The binder, a 70-residue minibinder, covers a surface of a Zobellia acetyltransferase made up of the first few residues of the target chain, the end of a helix and several loops. This surface mixes nonpolar side chains with exposed backbone groups and a few charges.

Target sequence: MQKFKSLFILGYSGHAYVVLDIALSNGFVPKGYFDFQKAQSNPYQISYLGNENTIDLSSIVGSNFVFPAIGSNQIRKKVYHLLKEQAIEQTVLVDKSASVSTMASIGNSSLVAPKAVINSRAIIGEACVINTGAIIEHECKIDDFSHIAPGSVLTGNVSIGKNVLVGAGSVVRPGITICDDVIIGVGSVVVRDILEKGTYAGNPAKRLR

Starting binder sequence: MSLTFVVDHKSLSLAGFSAEERRFIRENPDRVQFNVKNSKGRVRVFTGEQLPLSEEALEAIGEELGADDD

Computed backbone of the complex, before any changes:
């Protein structure tokens, strides 16, 4: 039966707890996790299944979903590709409290956390994190492996590149483009396009490095 | 608790749900979520309130999502 399909995760730290709460509340059955080594805490009582880089994942998970429950964009990207190369089934996790337009589209292994809003015609890439209370306004485009941190607001028609971190509580003005490989510090206000990779912060956001 | 159905757009039909599942959806539309995949694996999300459980509506949505796979 598809409705109670088992879920396996990669990673087992704080971000994984958010992923597991969403999965459980949506009727998925978490079976176990993969990581470099066994985690020191096991609050969800799921089994350590080994290091994903040294084992044949398909022999363990079969046709069940595996979700990259990893906060780091670069590590999540690596794991996403590992899953894809092994033809492991991936899914999207959307919290029941999130508001997602039927006209928005979401790529595989992306997370939509509690109270997030994704408005009409927004396009979310692969393995993105739309974190707690983030607002993605109409027609935003968020490319693969990006993280929109809690409470951040992308206003209308914002374009976010790959591997971007929009730090918690940040606001991006309408129509802004942010290129690949950018980090926006927490609580920043982005009022101009960001067309060079690097770290930006402040109100208005300015390059730090 | 909510239930999420992961459904390919080609399989979006009344026959794709058991009688028990159809009853749950009808009785609890606010506790049901559909993640409907297009042919490229991208997902559109519907609640049970947004996706009428009728053959005509399911077929129409499945056809729309199939046409969007460009």

All structures and changes in binding described here come from computation, not experiment. Each step edits the binder and is compared with the parent, the best design up to that point.

## Step 1: Val6Asn and Gln33Tyr

Binder Val6, in strand 1, rests on target Phe65, while Gln33, in strand 2, lies against target Val94 and hydrogen-bonds to its backbone. Editing both gives a poorer predicted binder. Asn6 keeps Phe65 and adds a hydrogen bond to target Thr91, but Tyr33 leaves Val94 for target Lys96, and binder Val45 loses target Val100. The new bond may not repay the disturbed nonpolar packing.

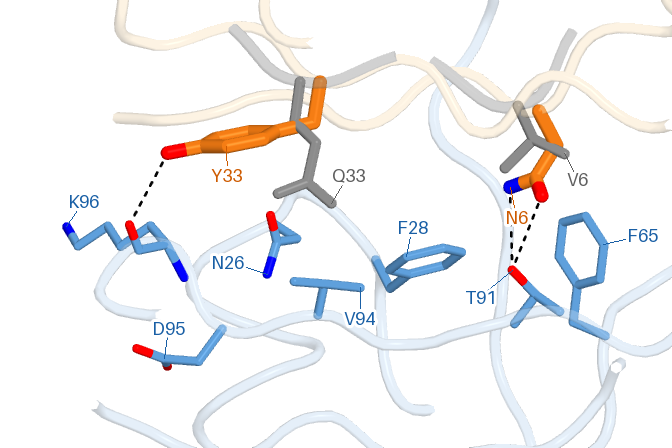
Val6Asn and Gln33Tyr near target Phe65, Thr91, Val94 and Lys96, with old side chains gray, new ones orange and target residues blue. These views use one predicted model apiece and draw its polar contacts as dashes; some don't hold up in repeat predictions, and the text doesn't count them.

## Step 2: Ala15Asn and Leu58Val

Neither binder Ala15, in a loop, nor Leu58, in helix 2, touches the target consistently. Predicted binding is poorer with the pair. The new residues also stay clear, yet binder Gln33 loses its bond to target Val94. An indirect effect through the binder's fold is possible.

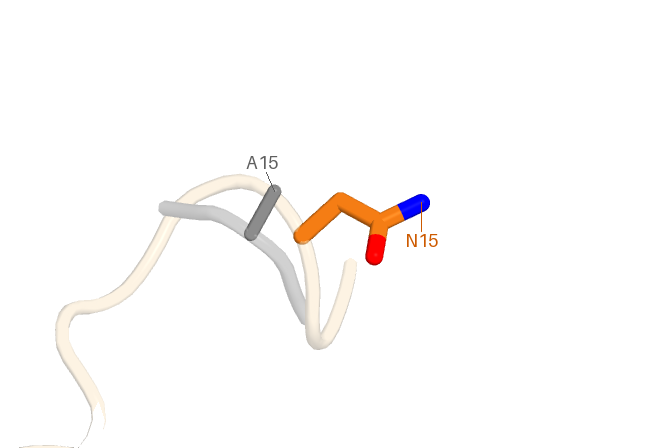
Ala15Asn, with no target residue near enough to draw.

## Step 3: Glu21Arg and Arg42Gln

Binder Glu21, in helix 1, lies against target Lys3. Arg42, in strand 3, hydrogen-bonds to target Ser105 and Ile124 and forms a salt bridge with target Glu126. The edited design is a far poorer predicted binder. It has no reliably modelled placement, so its contacts cannot be read. Placing a positive charge beside Lys3 and removing one beside Glu126 could both contribute.

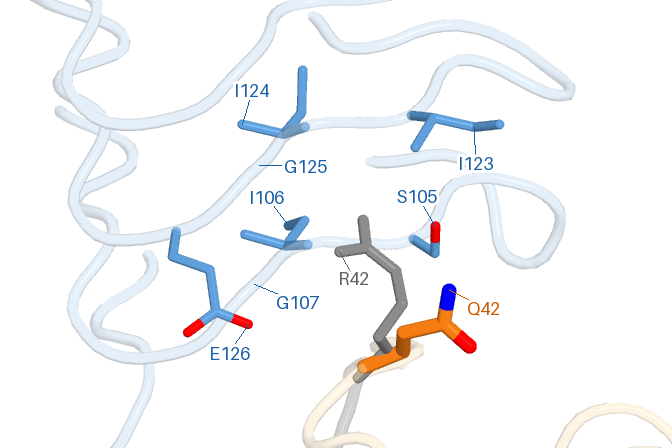
Arg42Gln near target Ser105, Ile124 and Glu126.

## Step 4: Glu21Tyr and Phe46His

Binder Glu21 meets target Lys3, and Phe46, in strand 3, sits on target Thr102. A far poorer predicted binder results. Tyr21 shifts to target Gln2, His46 stays on Thr102, and binder Ser2 loses a backbone bond with target Ser25. Losing the acid beside Lys3 is a plausible cause, although the more polar ring at 46 may share responsibility.

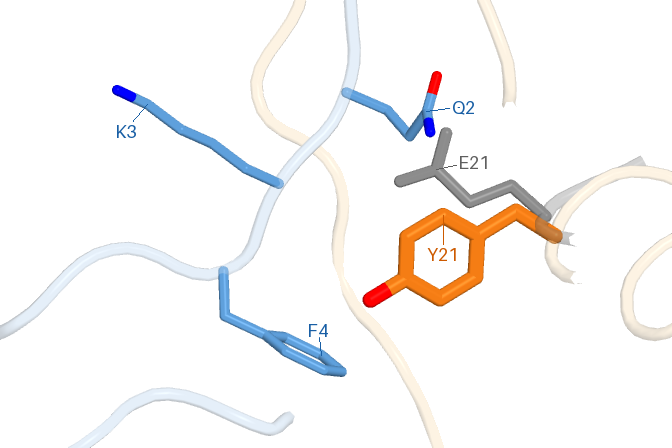
Glu21Tyr near target Gln2, Lys3 and Phe4.

## Step 5: Met1Gln and Val43Thr

Binder Met1 only brushes the target, around Leu24. Val43, in strand 3, packs against target Val92 and pairs its backbone with target Ile106. This design is a better predicted binder and becomes the parent. Gln1 hydrogen-bonds to the Leu24 backbone, Thr43 retains both contacts, probably because it shares valine's branched shape, and binder Arg42 now also touches Ile106. Neither edit can be credited alone.

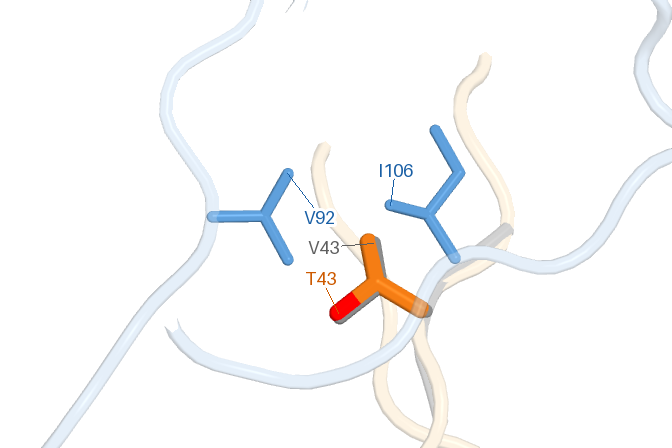
Val43Thr near target Val92 and Ile106.

## Step 6: Leu3Tyr and Phe24Ala

Binder Leu3, in strand 1, lies on target Phe4, whereas Phe24, in helix 1, has no lasting target contact. Together the edits make a poorer predicted binder. Tyr3 still meets Phe4, so the contacts offer no explanation. Removing a large ring may loosen the binder's own packing.

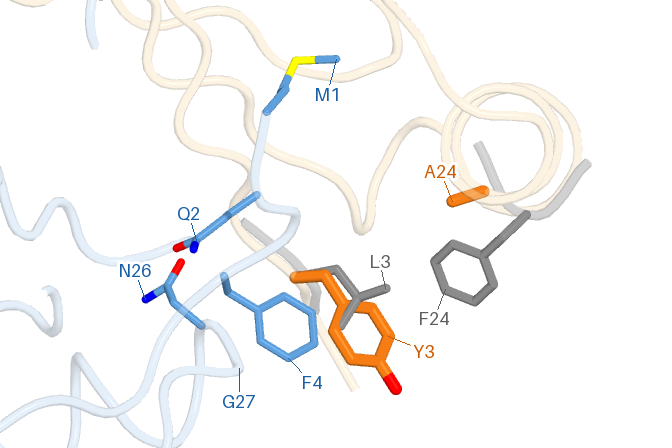
Leu3Tyr and Phe24Ala, with target Phe4, Asn26 and Gly27.

## Step 7: Arg42Lys and Asp70Ser

Binder Arg42 engages target Ser105, Ile106, Ile124 and Glu126, while the terminal Asp70 grazes target Ser105 and Ile123. Predicted binding is about the same, and the parent stays. Lys42 keeps the Ser105 packing and the Ile124 backbone bond but forms no salt bridge, and Ser70 makes no stable contact. The bridge to Glu126 appears dispensable.

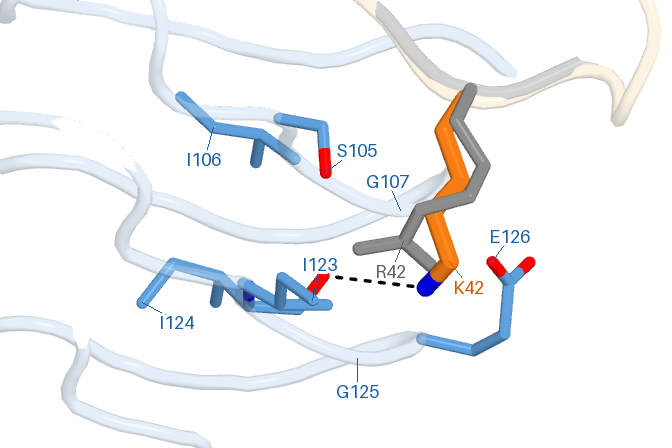
Arg42Lys near target Ser105, Ile124 and Glu126.

## Step 8: Glu20Lys and Arg42Lys

Binder Glu20, in helix 1, hydrogen-bonds to the backbone of target Met1, and Arg42 holds the contacts just described. The result is a comparable predicted binder, which is not kept. Lys20 lets go of Met1, while Lys42 lies on target Ser105 and Ile106 and bonds to Ile124. Either long, basic side chain seems to serve at 42.

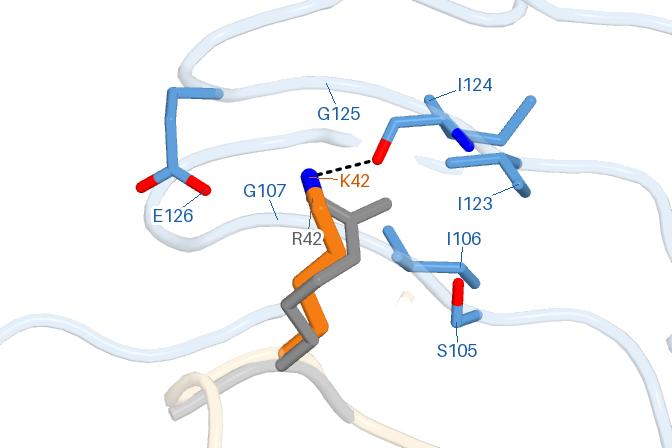
Arg42Lys beside target Ser105, Ile106 and Ile124.

## Step 9: Phe46Tyr and Glu63Ala

Binder Phe46 covers target Thr102, and Glu63, in helix 2, has no regular partner on the target. The edits leave predicted binding essentially unchanged and are set aside. Tyr46 still covers Thr102 and Ala63 remains free, suggesting that the six-membered ring does the same job with or without a hydroxyl.

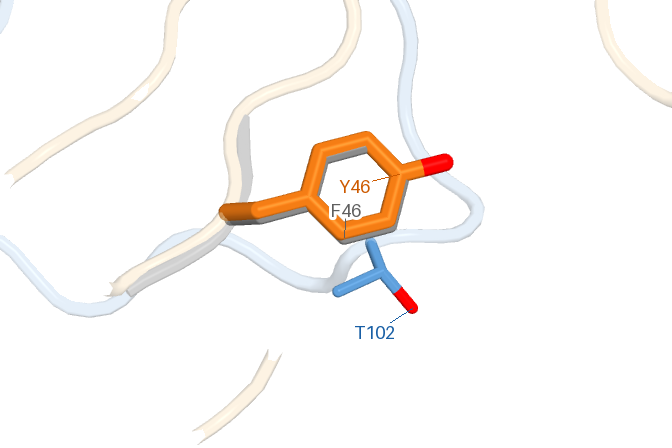
Phe46Tyr near target Thr102.

## Step 10: Glu21Gln and Phe46Ile

In this parent, binder Glu21 only skims target Lys3, while Phe46 rests on target Thr102. Replacing them yields a far poorer predicted binder. Gln21 lightly touches target Gln2, Ile46 hardly reaches Thr102, and binder bonds to the backbone of target Leu24, Asn26 and Gln90 disappear. Removal of the acid at 21 is common to steps 3, 4 and 10, which implicates charge, though a second edit accompanies it each time.

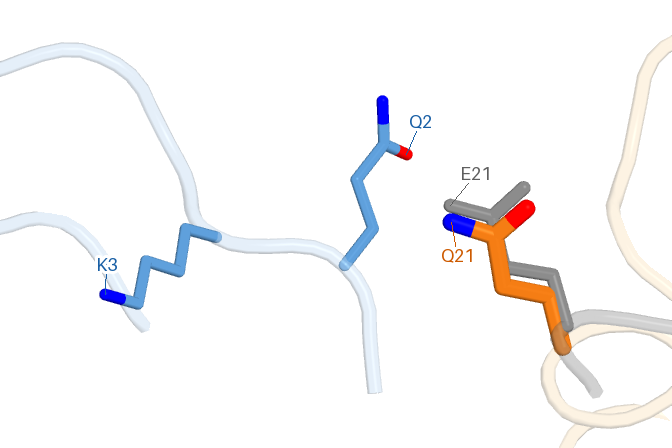
Glu21Gln near target Gln2 and Lys3.

## Step 11: Leu3Lys and Val6Gln

Binder Leu3 and Val6 lie against target Phe4 and Phe65, respectively. The design is a poorer predicted binder than its parent. Both contacts survive and Gln6 hydrogen-bonds to target Thr91, but binder Gln1 and Ser2 lose bonds to target Leu24 and Gly27. As in step 1, a bond to Thr91 brings no net gain, perhaps because these aromatic rings prefer aliphatic partners.

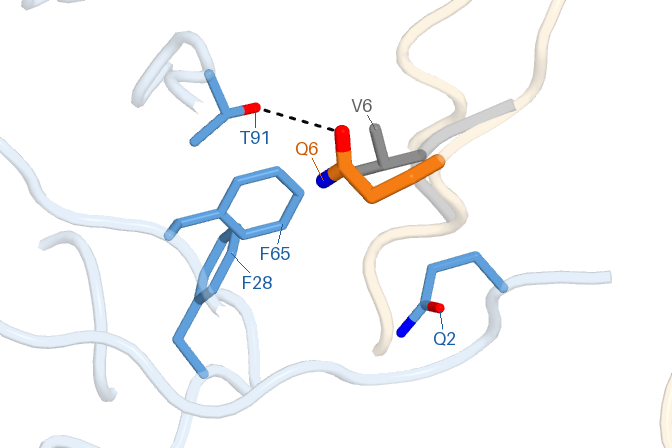
Val6Gln near target Phe28, Phe65 and Thr91.

## Step 12: Gln33Asn and Val45Ser

Binder Gln33 bonds to the backbone of target Val94, and Val45, in strand 3, packs against target Val100. Shrinking both produces a poorer predicted binder. Asn33 gives up Val94 and only grazes target Asn26, while Ser45 makes slight contact around Val100. The amide is probably too short, and serine too small and polar.

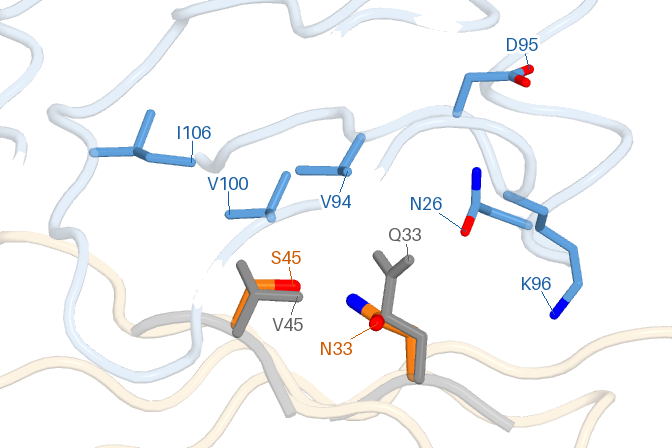
Gln33Asn and Val45Ser near target Asn26, Val94 and Val100.

## Step 13: Arg44Ala and Val45Ala

Binder Arg44, in strand 3, hydrogen-bonds to the backbone of target Thr102 and lies along target Met103 and Ser105. Its neighbor Val45 meets target Val100. With two alanines, the design is a poorer predicted binder. Both barely reach the target, so lost packing and the missing Thr102 bond are the likely cost.

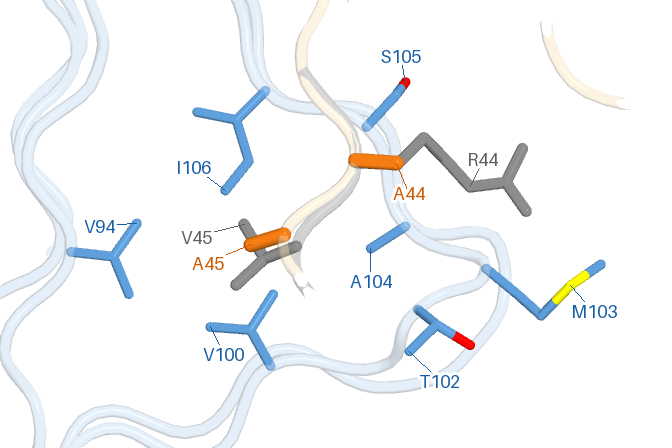
Arg44Ala and Val45Ala near target Val100, Thr102, Met103 and Ser105.

## Step 14: Val7Leu and Lys37Met

Binder Val7, in strand 1, makes no sustained target contact, and Lys37, in strand 2, hydrogen-bonds to the backbone of target Gln90. The pair gives a better predicted binder, which becomes the parent. Leu7 reaches target Met1, while Met37 drops the bond and merely brushes target Asn108. Binder Arg42 trades its salt bridge and backbone bonds for packing on target Gly107 and Ile123. Added nonpolar contact may explain the gain, but the edits are not separated.

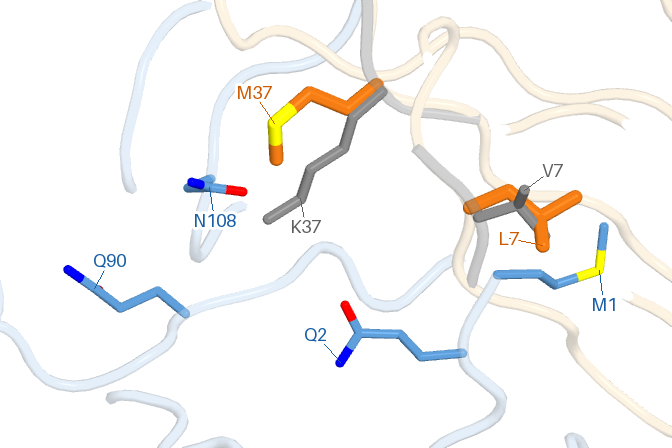
Val7Leu and Lys37Met near target Met1, Gln90 and Asn108.

## Step 15: Ser11Asp and Glu59Arg

Binder Ser11, in a loop, just touches target Met1, and Glu59, in helix 2, lacks a steady contact. Predicted binding hardly moves, so the parent is retained. Neither new residue engages the target. Binder Arg42 returns to its earlier bonds and salt bridge, suggesting that its two arrangements are of similar value.

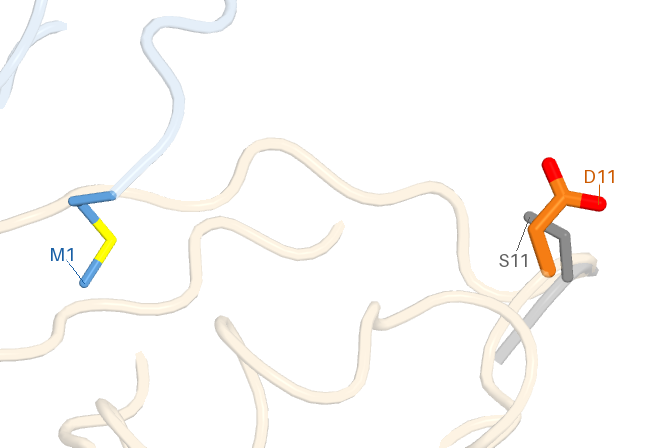
Ser11Asp near target Met1.

## Step 16: Ser11Asp and Gln50Asp

Binder Ser11 is marginally in contact with target Met1, and Gln50, in a loop, leans on target Thr102. Here the outcome is a poorer predicted binder. Asp11 is free of the target, Asp50 still meets Thr102, and binder Phe5 moves from target Lys3 to Met1. Since Ser11Asp is tolerated in step 15, suspicion falls on Asp50, whose short, charged side chain may be costly to bury.

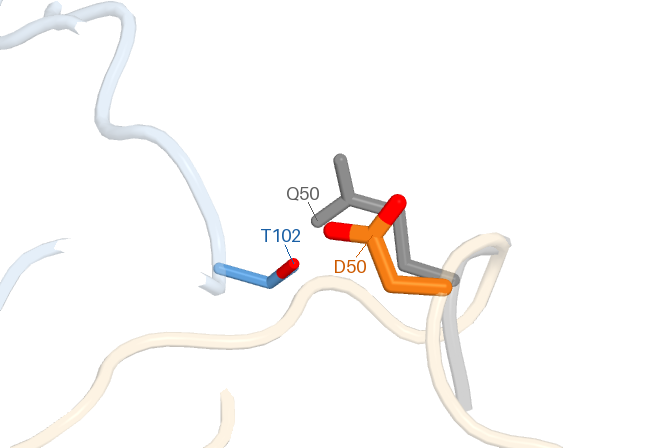
Gln50Asp near target Thr102.

## Step 17: Gly16Leu and Gln33Tyr

Binder Gly16, in a loop, scarcely contacts target Met1, while Gln33 packs and bonds at target Val94. These edits make a poorer predicted binder. Leu16 gains packing on Met1 and a backbone bond to target Lys3. However, Tyr33 moves to target Lys96 and binder Val45 loses target Val100, just as in step 1. The repetition suggests that tyrosine fits badly here, although losing a loop glycine could also matter.

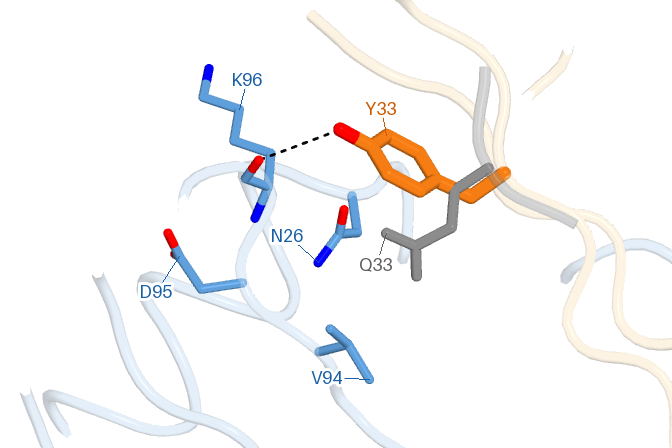
Gln33Tyr near target Val94, Asp95 and Lys96.

## The final design and what the target wants

The best design comes from step 14 and carries Met1Gln, Val7Leu, Lys37Met and Val43Thr. It is a far better predicted binder than the start, with a confidently modelled interface.

Final binder sequence: QSLTFVLDHKSLSLAGFSAEERRFIRENPDRVQFNVMNSKGRTRVFTGEQLPLSEEALEAIGEELGADDD

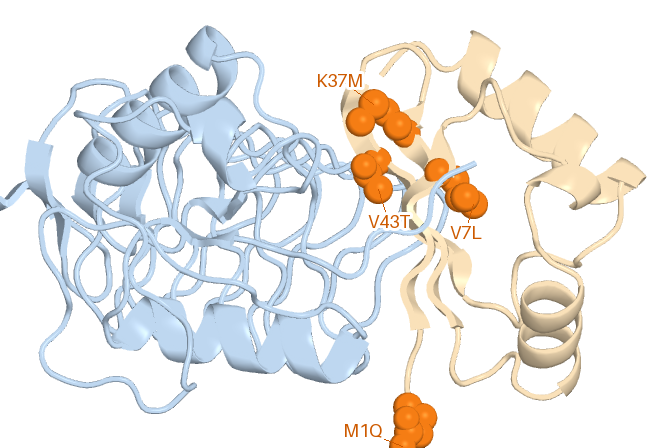
The final complex, with the target pale blue, the binder pale orange and side chains that differ from the start as orange spheres.

Because edits come in pairs, preferences at single positions remain inferences. In binder strand 1, the predictions favor backbone pairing between Thr4 and target Asn26, and aliphatic side chains at 3, 6 and 7 for target Phe4, Phe65 and Met1. They favor glutamate at binder position 21, which forms a salt bridge with target Lys3 in the final model, and glutamine at 33 to reach the backbone of target Val94.

In binder strand 3, they favor arginine or lysine at 42 beside target Ser105, a branched residue such as threonine at 43 on target Val92, arginine at 44 along target Met103, valine at 45 on target Val100, and phenylalanine or tyrosine at 46 on target Thr102.

They argue against removing the acid at binder position 21, placing polar residues at 3 or 6, using tyrosine or asparagine at 33, trimming 44 and 45, or putting aspartate at 50. An extra hydrogen bond is not expected to help if it comes at the expense of existing packing.